# Mutating a nanobody against LptA

The target is the bacterial lipopolysaccharide transport periplasmic protein LptA: MNAENMKKEVHFLGNVMIKQANNWLHGDKVIVYFDENNATNKYEAIGKVTFEFKKEKSFYKGSANKVTYFPVKSQYILTGKAVIDDQVNKRHVNGDEIVFDMLTGNANVKGSRKKPVKFIFDMENAK

The starting nanobody, numbered sequentially along its chain, is: QVQLQESGGGLVQAGGSLRLSCAVSGSNVKFIREDWYRQAPGKQRELVASLFSDGIEIYADSVKGRFTITRDNAKNTVYLQMNSLKPEDTAVYYCHAAARNKYNPGEDDHYWGQGTQVTVSS

The predicted pose of the binder on its target:
């Protein structure tokens, strides 16, 4: 793995795992983008991306060609052959692009004529 | 002046564990990331783990699931926990930190330790 420092971004090349808390993504490359205050603006995992998101009562697995995470919005964008499997509720979503909002629990499939798929993701759901 | 000092290297049997430490002293520099690199004989220095100031961890595929980078803010020390060690992990391990240059924000300042030898025998 090599890190390449560029203006406002760092590129991690060569089969890379990115981990934050109990969430991880694995891909061929990771890019971390910074804002003007040197805080993380977003990060991307690119190439045969797999992931697991786990929080309290929620557990998701999935894959895509690219996954972009926006920390401030708590939003993931999965692009290209995107798949999310809800391991707890046994639900499956796939599409060309999935926008997943960790705060609301909504998954929206873009580039489809179908209505958005709403996962009921309440990480603070009642018992 | 920033100083990085590694410790914890040594000889270990394959399958064993070591924890490397990197003590940071001499400055109030705010790092954007802290890293562990390694260099095996005859090879290029390679990045194995990174820890960003917001808690994001990055691992090379060759060490994922075996190595863990952590930071103790009270001791101003970065650690590399190395488990399930293999002979191919034999290298000099270097602590590294990067900070944004205060006057040229497109540039980073880089700080390196002297290195600590890790040898994994079969």
């Amino acid at each position: 793995m090599n890190a390449e420092n560029m203006k406002k971004e760092v590129h991690f090349l060569g089969n890379v795992m990115i981990k934050q808390a109990n969430n991880w993504l694995h891909g061929d490359k990771v890019i971390v983008y910074f804002d003007e205050n040197n805080a993380t603006n977003k990060y991307e995992a690119i190439g045969k991306v797999t992931f697991e998101f786990k929080k309290e009562k929620s557990f998701y697995k999935g894959s895509a060609n690219k996954v972009t995470y926006f920390p401030v919005k708590s939003q993931y964008i999965l692009t290209g052959k995107a798949v999310i499997d809800d391991q707890v509720n046994k639900r499956h979503v796939n599409g060309d692009e999935i926008v997943f909002d960790m705060l609301t629990g909504n998954a929206n499939v873009k580039g489809s004529r179908k209505k958005p798929v709403k996962f009921i993701f309440d990480m603070e759901n009642a018992k | 002046q920033v100083q990085l000092q590694e410790s914890g290297g040594g000889l270990v049997q394959a399958g064993g564990s070591l924890r490397l430490s990197c003590a940071v002293s001499g400055s109030n520099v705010k790092f954007i990331r802290e890293d562990w690199y390694r260099q095996a004989p005859g090879k290029q220095r390679e990045l194995v783990a990174s820890l960003f100031s917001d808690g994001i961890e990055i691992y090379a595929d060759s060490v994922k699931g075996r190595f863990t980078i952590t930071r103790d803010n009270a001791k101003n020390t970065v650690y590399l926990q190395m488990n399930s060690l293999k002979p191919e992990d034999t290298a000099v391990y270097y602590c590294h930190a990067a900070a944004r240059n205060k006057y040229n924000p497109g540039e980073d300042d880089h700080y390196w330790g002297q290195g600590t030898q890790v040898t994994v025998s079969s």

All structures and binding outcomes described here are computed predictions, not measurements.

## Step 1: F52M

F52M is predicted to improve binding and enters the parent sequence, the best design so far. In the binder's CDR2, F52 lies against the target's F12, V32 and F34. Methionine keeps these partners and adds the target's Y43, which binder D54 now also touches and hydrogen bonds to. A flexible chain may fit this hydrophobic surface better than a rigid ring, even though binder I56 and I58 lose contact with the target's I18.

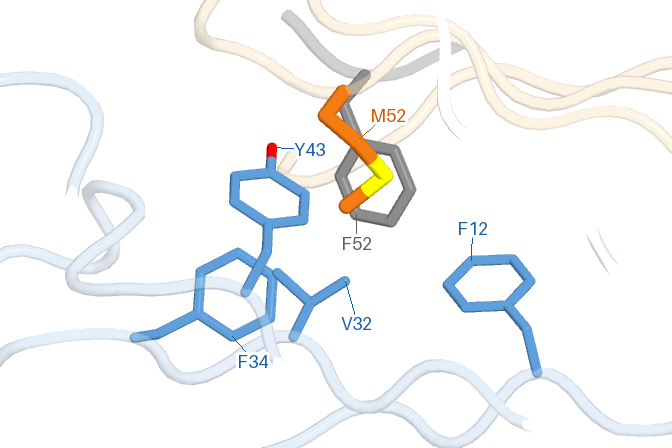
F52M beside target F12, V32, F34 and Y43, with the old side chain gray, the new one orange and target residues blue. In every panel, a dashed line is a polar contact in that particular model; a bond that most other predictions lack is treated as absent in the text.

## Step 2: R33D + D54S + I58V

The calculation strongly disfavors R33D + D54S + I58V, and the parent stays. Before the change, binder R33 in CDR1 touches the target's V10, while in CDR2, D54 hydrogen bonds to target T40 and Y43 and I58 rests on target F12. The mutant cannot be placed reliably on the target, so there are no new contacts to read. Reversing a charge while shortening two interface side chains may remove too much at once.

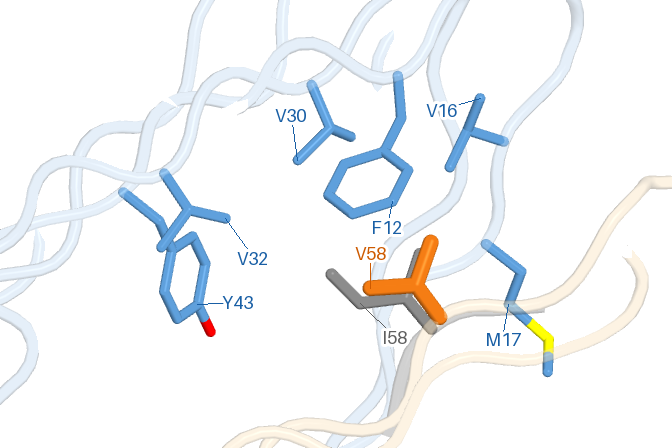
I58V with target F12, V16, M17, V30, V32 and Y43.

## Step 3: D54E + R100Y + G106T

D54E + R100Y + G106T is predicted to bind worse and is dropped. At binder position 54, glutamate keeps the hydrogen bond to target T40 but loses Y43, perhaps because the extra carbon misplaces its carboxylate. In CDR3, Y100 retains arginine's contact with target K8 but not N38, and T106 loses glycine's faint contact with target K7. Any of these losses could contribute.

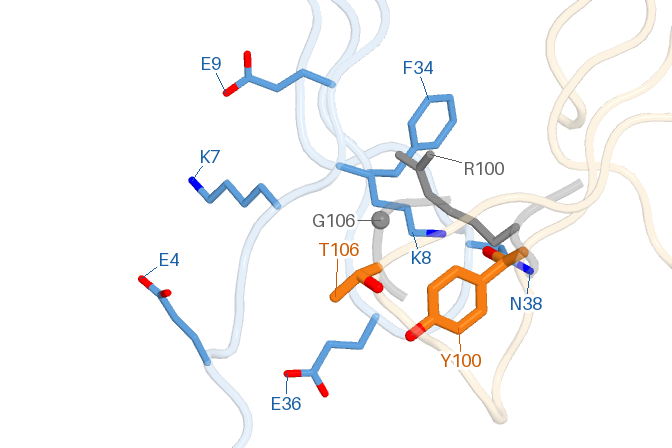
R100Y and G106T near target K7, K8, F34, E36 and N38.

## Step 4: I56V

I56V is predicted to be harmless but brings no gain, so the parent keeps isoleucine. This CDR2 residue touches the target's Q20, Y43 and Y69, and the shorter valine reaches only Q20 and Y43. Binder M52 also loses target F12, and D54 its hydrogen bond to target T40. These contacts appear dispensable here.

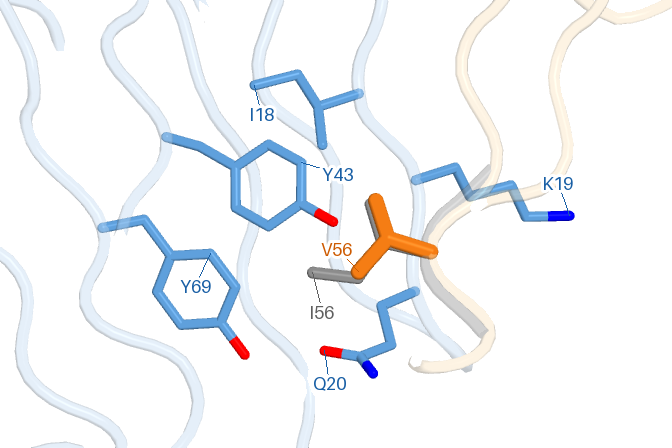
I56V among target I18, K19, Q20, Y43 and Y69.

## Step 5: R33S + S53M + I58V

R33S + S53M + I58V is predicted to impair binding severely and is not kept. Serine at binder position 33 loses arginine's contact with target V10. In CDR2, M53 leans on target N38, which serine only grazed, and V58 still meets target F12. As in step 2, a large setback accompanies replacing R33 and shortening I58, but neither step separates their effects.

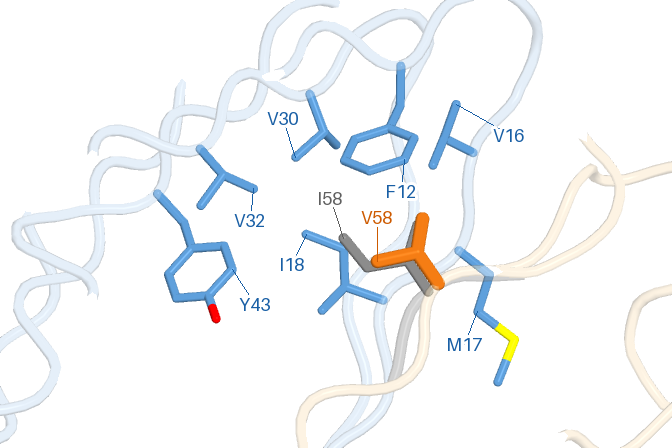
I58V surrounded by target F12, V16, I18, V30, V32 and Y43.

## Step 6: I32K

The calculation favors I32K, which joins the parent sequence. At this CDR1 position, both isoleucine and lysine touch the target's F34 and N38. The differences lie nearby: binder K30 and S53 gain hydrogen bonds to target N38, involving backbone atoms, and R33 regains one to target N5. Binder K64 loses its hydrogen bond to target H26. Lysine may suit this spot because its carbon chain can cover F34 while its charged tip stays solvated beside a polar loop.

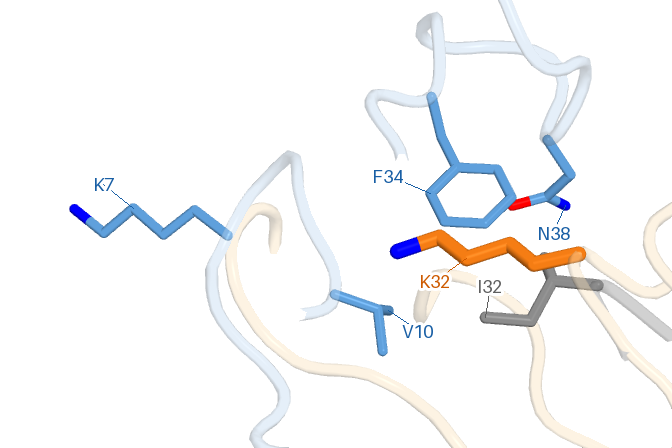
I32K with target K7, V10, F34 and N38.

## Step 7: K32E + S50D + R100G

K32E + S50D + R100G is predicted to be harmful, leaving the parent unchanged. Binder E32 still touches target F34 and N38, and D50 in CDR2 still touches target F12, although a carboxylate is probably a poor neighbor for that ring. Glycine at 100 gives up arginine's contact with target E36 and its hydrogen bond to N38. All three mutations make the binder more negative, which may be unwelcome near the acidic E36.

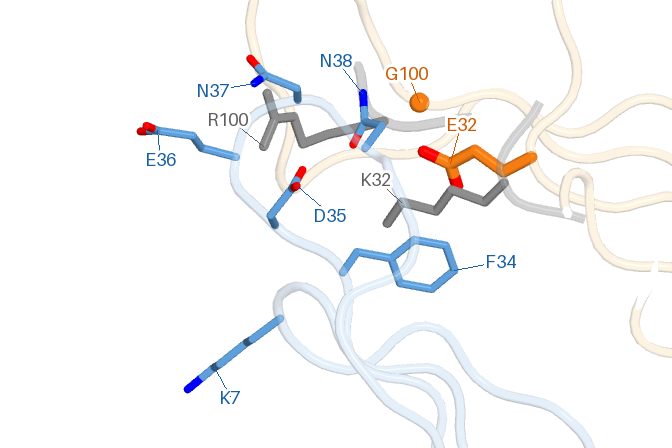
R100G and K32E near target F34, D35, E36, N37 and N38.

## Step 8: N28S + E34M + Y103R

N28S + E34M + Y103R leaves predicted binding about the same and is not carried forward. Binder positions 28 and 34 in CDR1 and 103 in CDR3 make no lasting contact with the target before or after. That probably explains why sizable changes in chemistry matter so little.

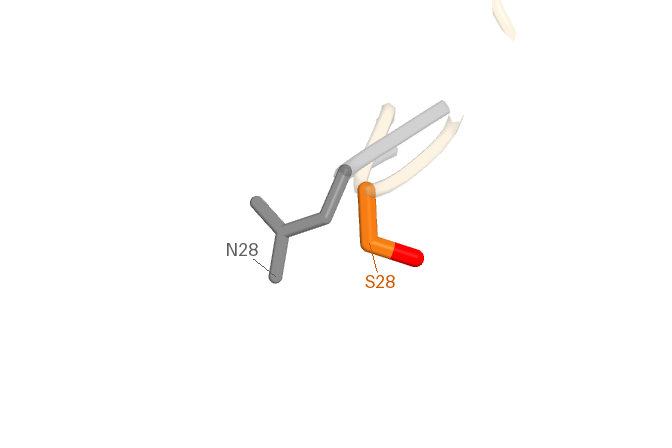
N28S, with no target residue close enough to be drawn.

## Step 9: Y59L + R100P + G106D

Y59L + R100P + G106D is predicted to bind better, and all three mutations enter the parent sequence. In CDR2, L59 sheds tyrosine's side-chain contacts with target M17 and K19 but keeps the backbone hydrogen bond to M17. In CDR3, P100 sits against target N38, giving up arginine's hydrogen bond there and its contact with E36. D106 forms a salt bridge with target K7, which glycine hardly reached.

Elsewhere, binder I56 gains target P71 and I58 gains target Y43, while K30 and S53 lose their hydrogen bonds to target N38. The salt bridge is a plausible source of the gain, and proline may stiffen the loop, but no mutation is isolated.

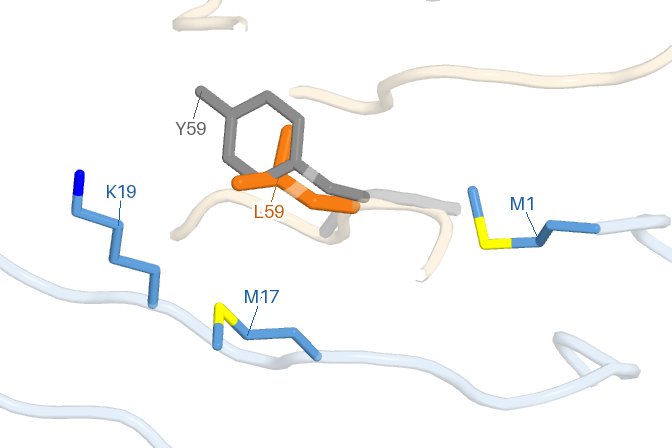
Y59L beside target M1, M17 and K19.

## Step 10: I58W

I58W is predicted to bind far worse, so isoleucine stays. Binder I58 nestles among the target's M1, F12, I18 and Y43, whereas tryptophan retains only F12 and I18. Framework residue L47 of the binder also loses target M1, including their backbone hydrogen bond, and R33 loses its bond to target N5. The large ring probably overfills this hydrophobic site and displaces the target's N-terminal strand.

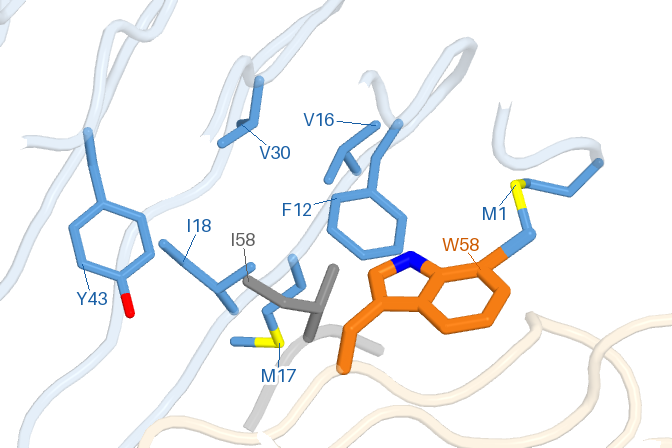
I58W among target M1, F12, V16, I18, V30 and Y43.

## Step 11: D54S

D54S is disfavored by the calculation and is discarded. Binder D54 touches target T40 and Y43 and hydrogen bonds to Y43, while serine manages only a hydrogen bond to T40. Binder M52 and I58 lose Y43 as well, and I56 loses target P71. Since the longer glutamate also missed Y43 in step 3, aspartate seems to have the reach to hold that tyrosine against CDR2.

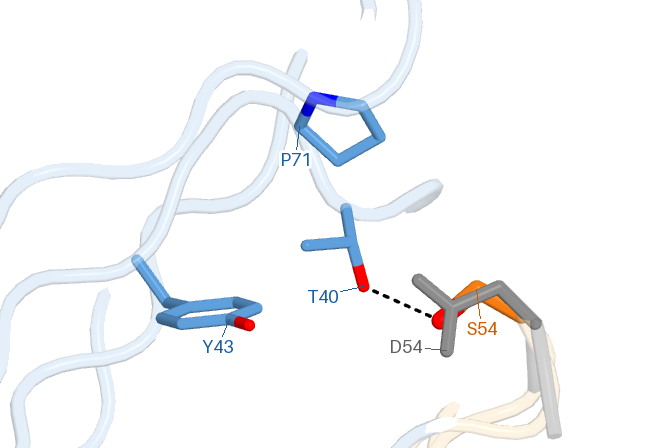
D54S with target T40, Y43 and P71.

## Step 12: K32V + M52L + I58M

A large loss of binding is predicted for K32V + M52L + I58M, and the parent is retained. Valine at binder position 32 keeps target F34 but loses N38. L52 meets the same target residues as methionine, V32 and Y43. M58 extends to target V16 and V30 but loses M1, and binder D54 no longer rests against target Y43. These shifts do not clearly explain so large a drop, but they show that reaching more hydrophobic residues does not guarantee a better predicted fit.

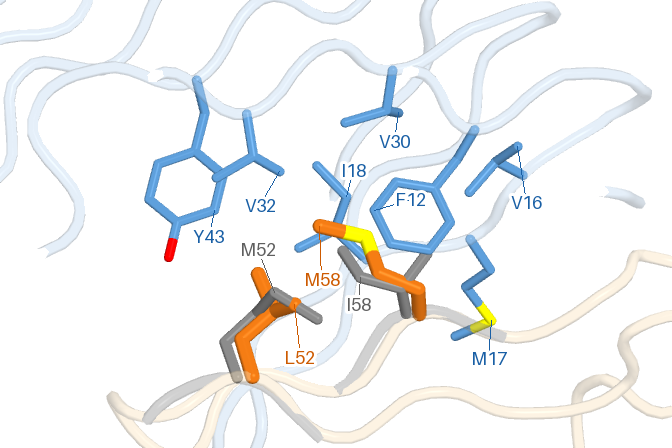
I58M and M52L with target F12, V16, I18, V30, V32 and Y43.

## Step 13: K32L + L59Y + P100R

K32L + L59Y + P100R is predicted to impair binding and is set aside. Binder L32 keeps lysine's partners, target F34 and N38. The other two mutations restore starting residues: Y59 recovers its side-chain contacts with target M17 and K19, and R100 touches target N38 as proline did. Meanwhile, binder I56 loses target P71 and I58 loses target Y43, reversing gains from step 9 and suggesting a slightly different seating of CDR2.

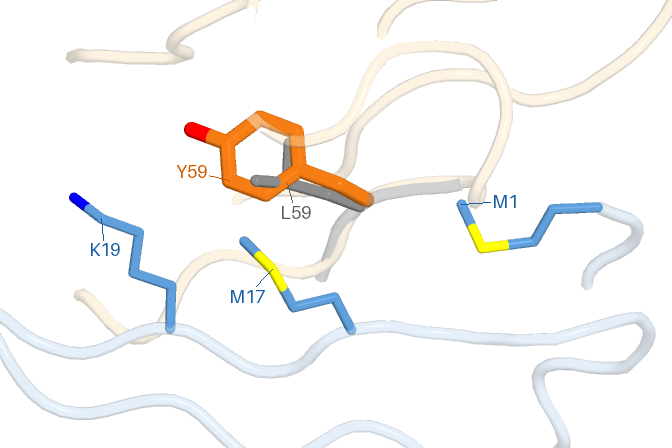
L59Y beside target M1, M17 and K19.

## Step 14: K32L

On its own, K32L is predicted to be harmful, so lysine remains. Both residues touch target F34 and N38, and binder D108 even gains a hydrogen bond to target N5, so the contacts do not explain the result. Lysine now outperforms both isoleucine and leucine in single mutations, which suggests that its charge or flexibility matters. K32L could also account for the loss in step 13, leaving the effect of those two reversions uncertain.

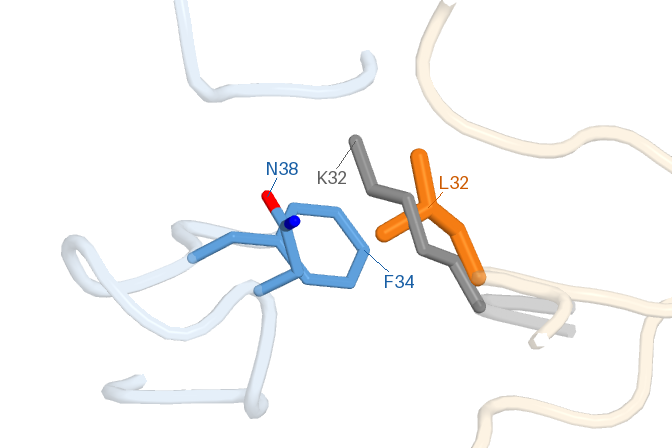
K32L against target F34 and N38.

## Step 15: D54E + I56Y + L59W

D54E + I56Y + L59W is heavily disfavored by the calculation and is not adopted. Binder E54 abandons target T40 and Y43 for a hydrogen bond to Q20. Y56 keeps target Q20 and Y43 but trades P71 for Y69, to which it hydrogen bonds. W59 preserves the backbone bond to target M17 and adds side-chain contact there. Binder M52 and I58 both lose target Y43, so three larger side chains may crowd CDR2 out of position.

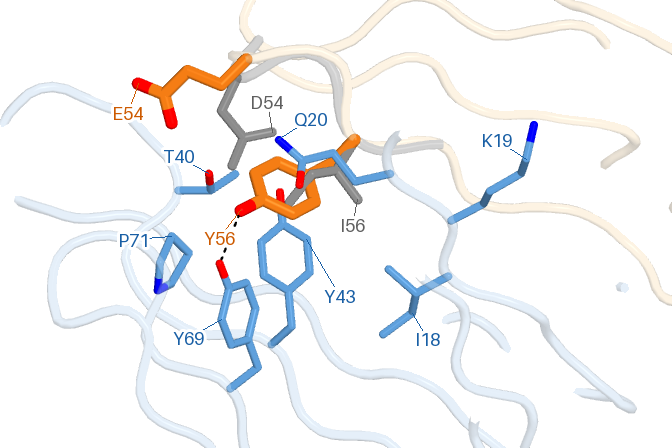
I56Y and D54E near target Q20, T40, Y43, Y69 and P71.

## Step 16: P105Y

P105Y makes little difference to predicted binding, and the parent keeps proline. In the binder's CDR3, P105 only brushes target N38, and tyrosine only brushes K8 and N38. Binder K32 gains a hydrogen bond to target N38 without evident benefit. Position 105 seems too peripheral for a larger ring to help.

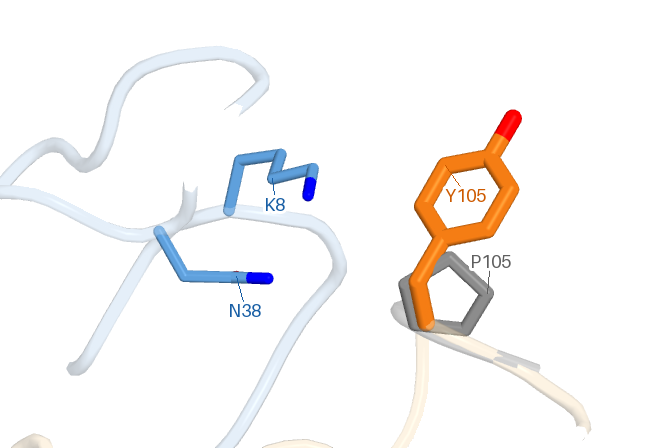
P105Y near target K8 and N38.

## What LptA wants from a binder

The best design comes from step 9 and carries I32K + F52M + Y59L + R100P + G106D. It is predicted to bind far better than the starting nanobody, with a confidently modelled interface.

Its sequence is: QVQLQESGGGLVQAGGSLRLSCAVSGSNVKFKREDWYRQAPGKQRELVASLMSDGIEILADSVKGRFTITRDNAKNTVYLQMNSLKPEDTAVYYCHAAAPNKYNPDEDDHYWGQGTQVTVSS

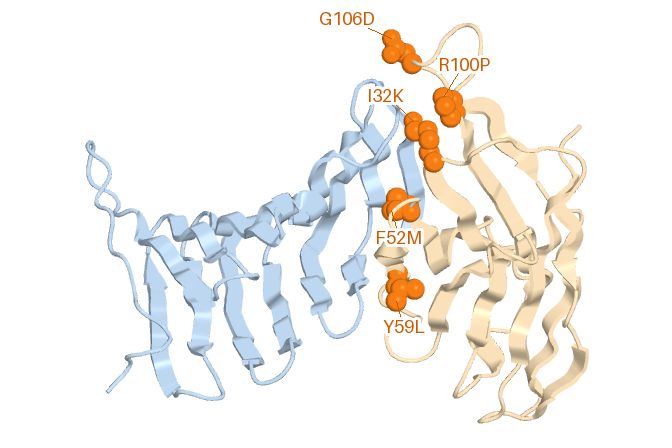
The final complex, with the target pale blue, the binder pale orange and side chains that differ from the start as orange spheres.

The predictions favor an interface built on backbone pairing. Binder E57, L59 and D61 hydrogen bond to the main chain of target K19, M17 and N15, and binder L47 does the same with target M1. At position 59, that bond survives with tyrosine, leucine or tryptophan.

Beside this pairing, the calculation favors medium-sized hydrophobic side chains: isoleucine at binder position 58 among target M1, F12, I18 and Y43, methionine at 52 against target V32 and Y43, and isoleucine or valine at 56. Aspartate at 54 is preferred for its hydrogen bond to target Y43.

Around the edges, the predictions favor lysine at binder position 32, beside target F34 and N38. The best design also has R33 bonded to target N5, P100 against target N38 and D106 paired with target K7, although none is tested alone.

The clearest things to avoid, by these predictions, are tryptophan at binder position 58, serine at 54 and leucine or isoleucine at 32. Other replacements at 58, glutamate at 54 and removal of R33 appear only in disfavored combinations and deserve caution. The mutations tried at binder positions 28, 34, 103 and 105, which have little or no target contact, offer no predicted gain.